Researcher: An arginine sits among acidic residues on one helix of our target, a bacterial DUF4911 domain-containing protein. The binder is an antibody Fv, numbered sequentially along each chain.

Target: MDTISLLIQIPPQEIAYLSFVLESYEGVAVSRTVDPHKGLVELMVSPHLREEIDAILKDLTREFTVQEVTPAATG

Starting binder: VH: EVQLVQSGAEVKKPGASVKVSCKASGYTYDVSRVHWVRQAPGQGLEWIGGIRPAFQYQVYRRKFQGRVTMTADTSTSTVYMELSSLRSEDTAVYYCARRPFLSDTVVWGQGTLVTVSS VL: DVQVTQSPSSLSASVGDRVTITCRSSQSTDDPNIPIYVSWYLHKPGKAPQLLIYEASNRASGVPDRFSGSGSGTDFTLTISSLQPEDFATYYCMQEQLNPQTFGQGTKVEIK

Backbone model:
Amino acid sequence: MDTISLLIQIPPQEIAYLSFVLESYEGVAVSRTVDPHKGLVELMVSPHLREEIDAILKDLTREFTVQEVTPAATG
Amino acid sequence: EVQLVQSGAEVKKPGASVKVSCKASGYTYDVSRVHWVRQAPGQGLEWIGGIRPAFQYQVYRRKFQGRVTMTADTSTSTVYMELSSLRSEDTAVYYCARRPFLSDTVVWGQGTLVTVSS
Amino acid sequence: DVQVTQSPSSLSASVGDRVTITCRSSQSTDDPNIPIYVSWYLHKPGKAPQLLIYEASNRASGVPDRFSGSGSGTDFTLTISSLQPEDFATYYCMQEQLNPQTFGQGTKVEIK
């Protein structure tokens, strides 16, 4: 199945809350912690739910920092 | 629409505690934070702290750390703020406020006057 | 902690005047890459505060067009293009993205 991978950085203490929010929205995305100390989280999103996840992440930025991380320039 | 209804006015003596309630009409699954803000007479608005009720997570402004406790009863959609060791400068109107998730509005309670006097 | 500082503390104005209030946030956060935005609130005695502007420039639902917000980085502005009788109030900027959340000290807009 096609999924979009979004890599984000958030405060490490917010990782559990992010998972809680995503679960509250009926599997809008699956999250995986990449680096718990840096707060690096990968979101796996179905393409047809991209607008929904973008809205959720935008809303979360009103409470704590959420930063989309670009992959390293090596390639 | 979401409404926040706070408990009634309180008169307390210095050294006592006060517990103000804030009941939301609406859903128990709201993930948003509830904030407490006060305004003393002749003063500006002051953020006290906030709580995520469903997640049971509180953040307090440093000046209130040790004197404030915020709790939630998700079965009744009610949040509480308790302030202990009251002083005359704690006389203020105390507000609860919440921005519903994915909303461009903020809902405020009606305010609770707490008066601390000898 | 991020502080927000308003200017002026008070002003006198007449109906129809253009009013500008500024808010400056400090840079004492450990967040170098995410902009700190402010919200603007109106507060009248005996009433709960009312959100006017969020994320620096977005007008909240039901807020008249005469209110606008602008700014980025550390400097933010609330503008009332043509002051109305119901606009005499105290205005607060607030940053809500970092804890502790902080209000500016307020700007009282009085009738001249």

Modeller: That is target Arg62, flanked by Asp59 and Glu63; another target helix presents Tyr17 and Phe20. All structures and binding effects here are computed rather than measured.

Researcher: Heavy Tyr29 has no stable target contact. How does editing tyrosine 29 to serine change affinity?

Modeller: It probably leaves it unchanged. Serine finds no partner either, so the starting design stays.

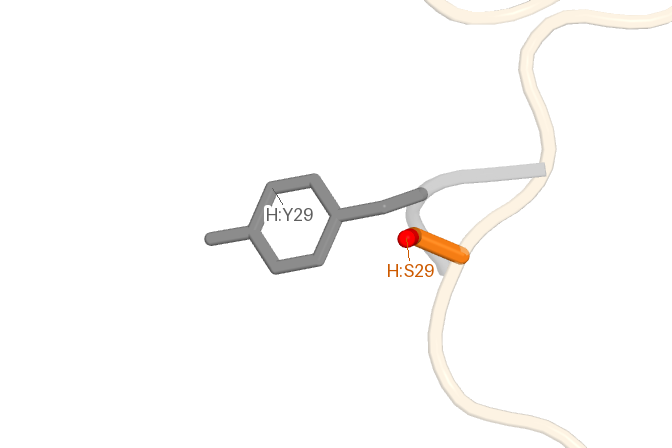
Heavy tyrosine 29 to serine, with the old side chain gray and the new orange; target residues, blue in close-ups, are too distant to appear. Dashes in these pictures mark polar contacts in a single prediction; the text goes by what most predictions agree on, which may be fewer bonds.

Researcher: Light Asn33 grazes target Gln67. Does asparagine 33 to leucine tighten or loosen the modelled complex?

Modeller: Neither. Leucine rests against Gln67, apparently to little benefit, and is not kept.

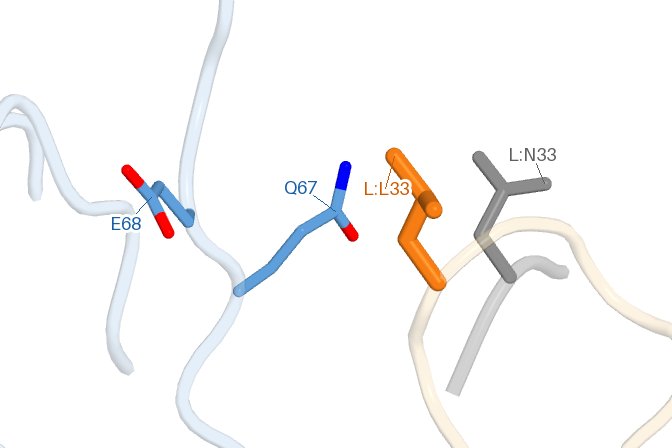
Light asparagine 33 to leucine near target Gln67 and Glu68, with the old binder overlaid on the new pose.

Researcher: Light Tyr54, in the framework, lies against target Arg62. Is tyrosine 54 to glutamine neutral?

Modeller: Yes, in the prediction, so tyrosine stays. Glutamine hardly reaches Arg62. Light Glu55 gains a salt bridge to that arginine while heavy Arg99 loses its bonds to target Asp59, possibly an even trade.

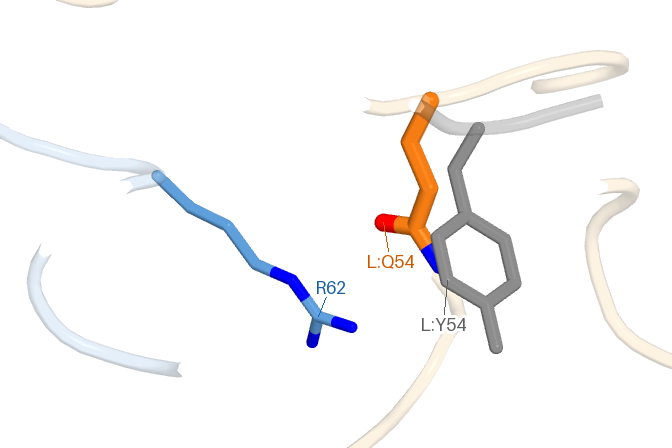
Light tyrosine 54 to glutamine, beside target Arg62.

Researcher: Heavy Tyr57 brushes target Gln13. Which way does affinity move with tyrosine 57 to threonine?

Modeller: Upward, as predicted, making this the best design so far. Threonine has no lasting target contact, but salt bridges form from heavy Arg33 to target Glu63 and light Glu55 to target Arg62, while heavy Arg99 loses its hydrogen bond to the target Asp59 backbone. Removing the bulky ring may let the loops settle differently.

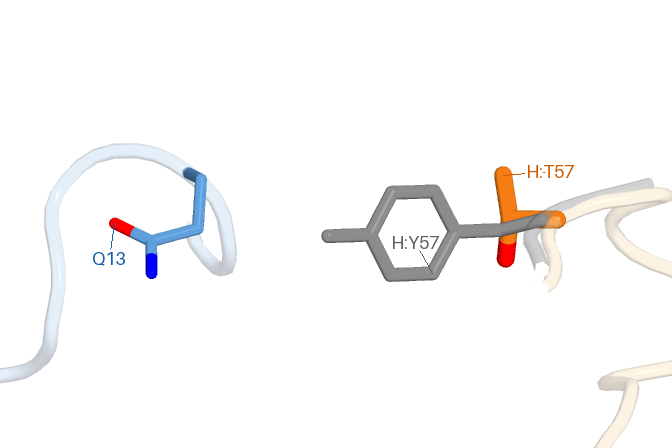
Heavy tyrosine 57 to threonine, beside target Gln13.

Researcher: Heavy Arg52 forms salt bridges with target Glu14 and Glu63 and leans on Tyr17. Does arginine 52 to histidine help or hurt?

Modeller: It hurts predicted binding badly and is dropped. Histidine still meets Tyr17 but, being shorter and mostly uncharged, bridges neither glutamate. Heavy Arg33 and Arg99 pick up bridges to those acids, apparently without compensating.

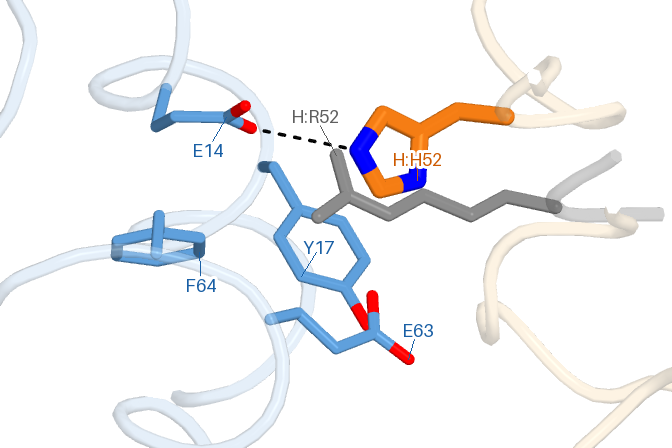
Heavy arginine 52 to histidine, among target Glu14, Tyr17, Glu63 and Phe64.

Researcher: Heavy Gln58 has no regular target partner. Is binding up, down or flat after glutamine 58 to proline?

Modeller: Flat in the model, so glutamine stays. Proline also sits clear of the target, and contact changes around target Arg62 and Phe64 bring no evident gain.

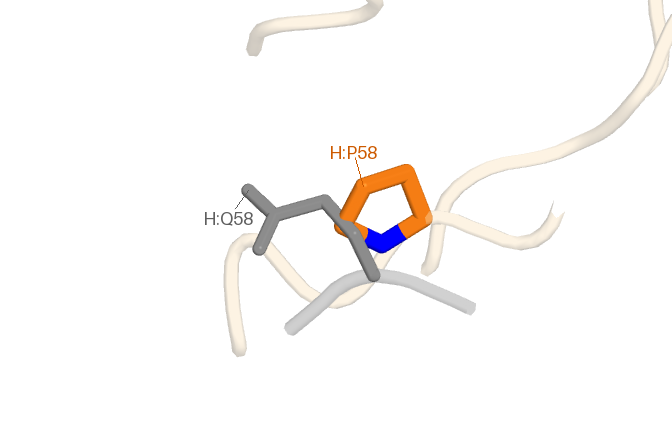
Heavy glutamine 58 to proline, with no target residue near enough to draw.

Researcher: Light Pro100, in CDR-L3, also lacks a steady target contact. What does proline 100 to arginine do to affinity?

Modeller: It probably raises it, and the edit is carried forward. Arginine itself stays off the target. However, light Glu96 gains a salt bridge to target Arg62, and light Leu98 bonds backbone to backbone with that residue and meets target Phe64. Heavy Tyr29 and Ser103 lose hydrogen bonds. Replacing rigid proline may free the loop to fit more closely.

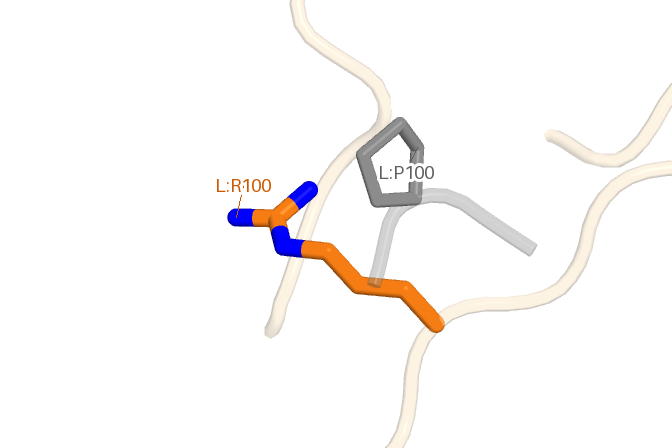
Light proline 100 to arginine, with the old binder overlaid on the new pose and no target residue nearby.

Researcher: Heavy Arg52 still engages target Glu14, Glu63 and Tyr17. Does arginine 52 to tyrosine tighten or loosen the complex?

Modeller: It greatly loosens the modelled complex, so arginine stays. Tyrosine lies against Glu63 but forms no salt bridge, and the missing positive charge is the likely cause.

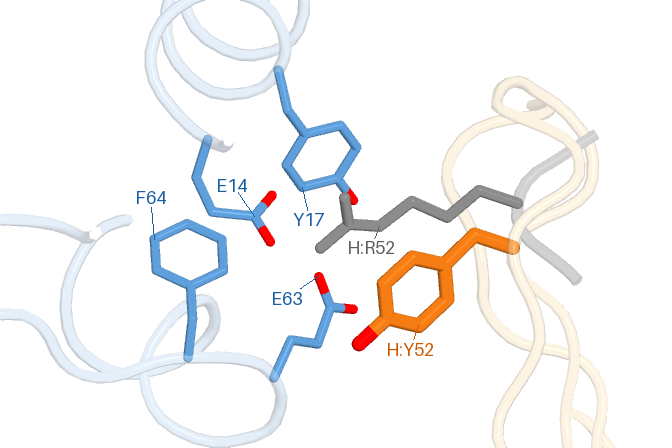
Heavy arginine 52 to tyrosine, among target Glu14, Tyr17, Glu63 and Phe64.

Researcher: Heavy Arg99 pairs with target Asp59 and presses against target Arg62. Is arginine 99 to threonine a neutral edit?

Modeller: Yes, it is predicted to be neutral and is set aside. Threonine holds no target contact. Losing a salt bridge may be offset by relieving repulsion between the arginines.

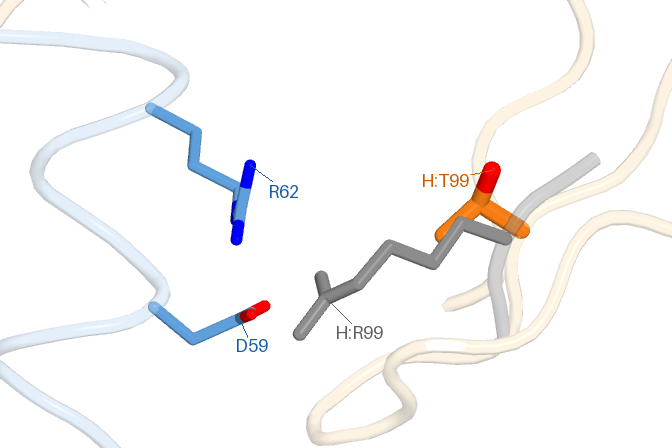
Heavy arginine 99 to threonine, near target Asp59 and Arg62.

Researcher: Heavy Arg33 has a salt bridge to target Glu63. Where does affinity go with arginine 33 to glycine?

Modeller: Computed affinity stays about level, and the edit is not kept. Glycine loses the bridge, which may be dispensable because heavy Arg52 also pairs with that glutamate.

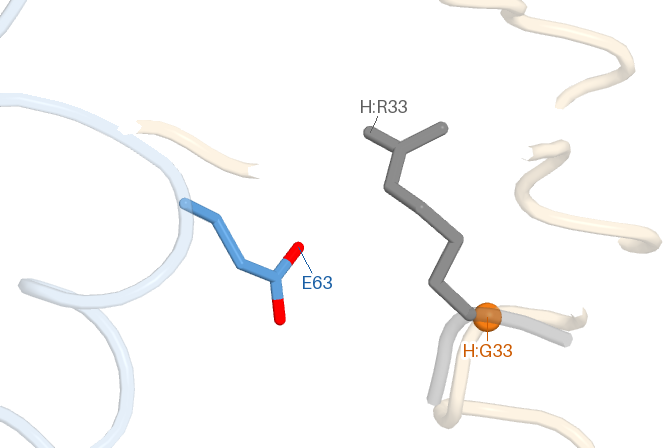
Heavy arginine 33 to glycine, near target Glu63.

Researcher: With heavy Arg52 bridging target Glu14 and Glu63 beside Tyr17, does arginine 52 to tryptophan help or hurt?

Modeller: It is expected to hurt severely and is rejected. Tryptophan keeps the Tyr17 contact but neither bridge. Histidine, tyrosine and tryptophan together suggest that a ring cannot replace arginine's charge and reach.

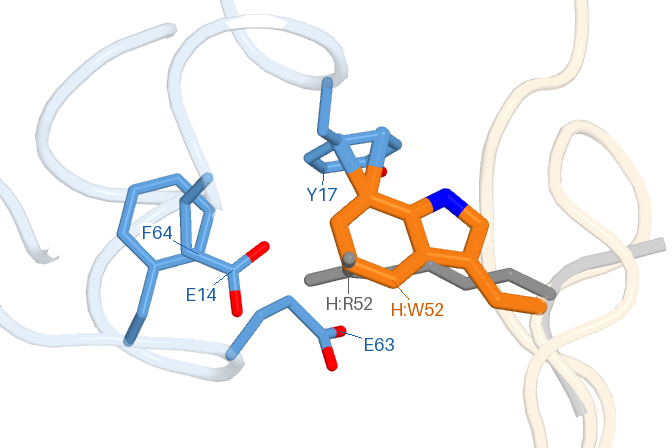
Heavy arginine 52 to tryptophan, among target Glu14, Tyr17, Glu63 and Phe64.

Researcher: Heavy Tyr29 has no firm target contact in the best design so far. Up, down or flat after tyrosine 29 to lysine?

Modeller: Predicted binding is flat, so tyrosine remains. Lysine only skims target Ser24. As with serine, little seems to depend on this side chain.

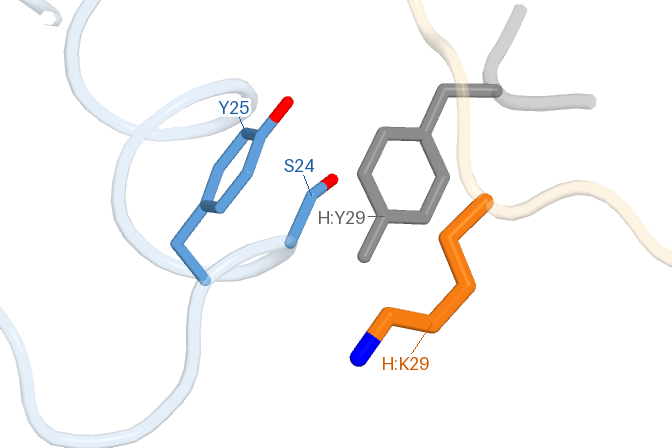
Heavy tyrosine 29 to lysine, near target Ser24 and Tyr25.

Researcher: Light Asn99 shares a backbone hydrogen bond with target Arg62, touches target Glu63 and bonds to its backbone. How does asparagine 99 to alanine affect affinity?

Modeller: It probably raises it, giving a new best design so far. Alanine keeps just the backbone bond to Arg62. The contacts do not explain the gain, though a smaller side chain might suit the loop.

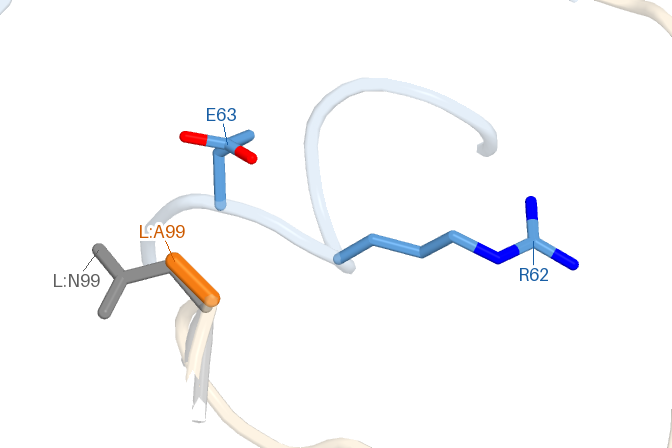
Light asparagine 99 to alanine, beside target Arg62 and Glu63.

Researcher: Heavy Phe55 nestles against target Ala16, Tyr17 and Phe20. Is the complex tighter or looser with phenylalanine 55 to asparagine?

Modeller: Much looser in the model, so phenylalanine stays. Asparagine makes no stable contact, and the binder shifts position. A small polar group presumably cannot cover this hydrophobic patch.

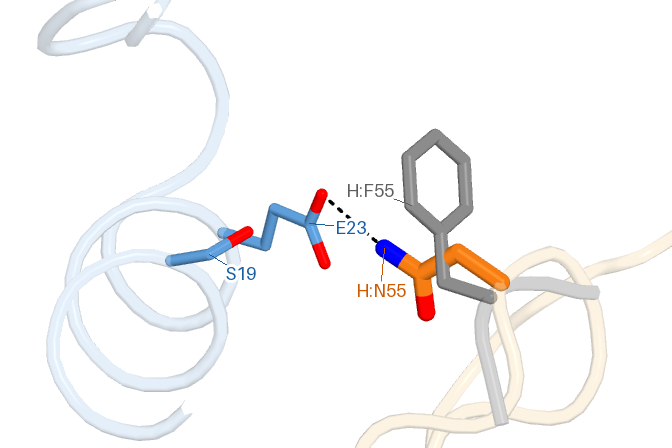
Heavy phenylalanine 55 to asparagine near target Ser19 and Glu23, with the old binder overlaid on the new pose.

Researcher: Light Glu96 now only just reaches target Arg62. Is glutamate 96 to arginine neutral?

Modeller: No, it is predicted to be strongly detrimental and is discarded. The new arginine crowds Arg62 with a like charge. Light Tyr37 loses its contacts with target Thr61 and Arg62, and light Leu98 loses its backbone bond, suggesting that repulsion and bulk disturb the neighbouring fit.

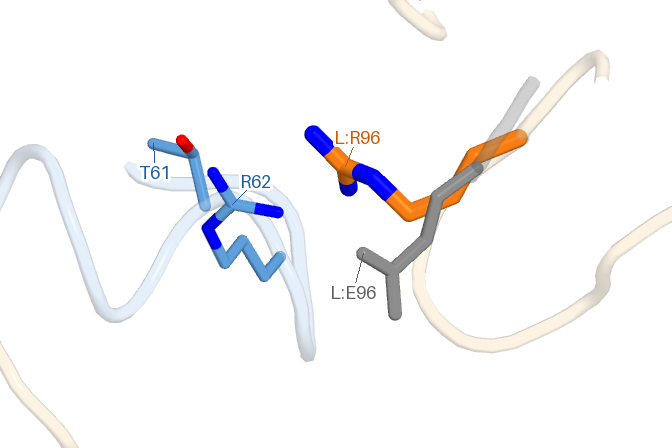
Light glutamate 96 to arginine, beside target Thr61 and Arg62.

Researcher: Which design is best overall?

Modeller: The one combining heavy tyrosine 57 to threonine, light proline 100 to arginine and light asparagine 99 to alanine. Its predicted binding is far better than the starting design's.

Final binder: VH: EVQLVQSGAEVKKPGASVKVSCKASGYTYDVSRVHWVRQAPGQGLEWIGGIRPAFQTQVYRRKFQGRVTMTADTSTSTVYMELSSLRSEDTAVYYCARRPFLSDTVVWGQGTLVTVSS VL: DVQVTQSPSSLSASVGDRVTITCRSSQSTDDPNIPIYVSWYLHKPGKAPQLLIYEASNRASGVPDRFSGSGSGTDFTLTISSLQPEDFATYYCMQEQLARQTFGQGTKVEIK

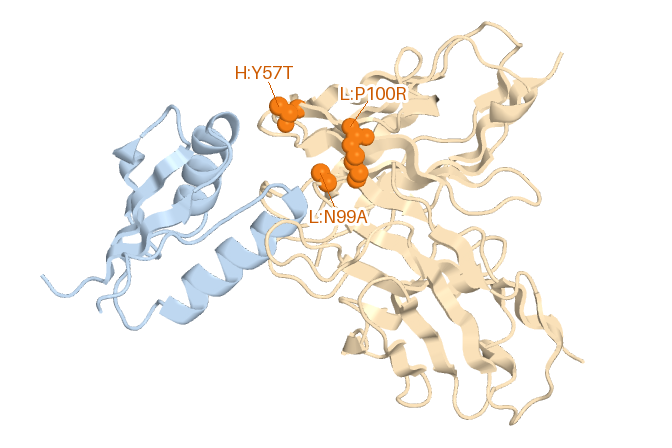
The whole final complex, with the target pale blue, the binder pale orange and side chains that differ from the start as orange spheres.

Researcher: What does this target want from a binder?

Modeller: The predictions favor a long, positive side chain at heavy 52, spanning target Glu14 and Glu63, and a hydrophobic ring at heavy 55, covering target Ala16, Tyr17 and Phe20. Heavy Phe101 and Leu102 add nonpolar contact around target Tyr25 and Ile56, though no edit tests them.

Target Arg62 is held by a salt bridge from light Glu55 and backbone bonds from light Leu98 and Ala99. Alanine at light 99, arginine at light 100 and threonine at heavy 57 are favored, possibly through loop fit, since none adds a side-chain contact. The predictions argue against rings at heavy 52, a small polar residue at heavy 55 and a bulky positive charge at light 96.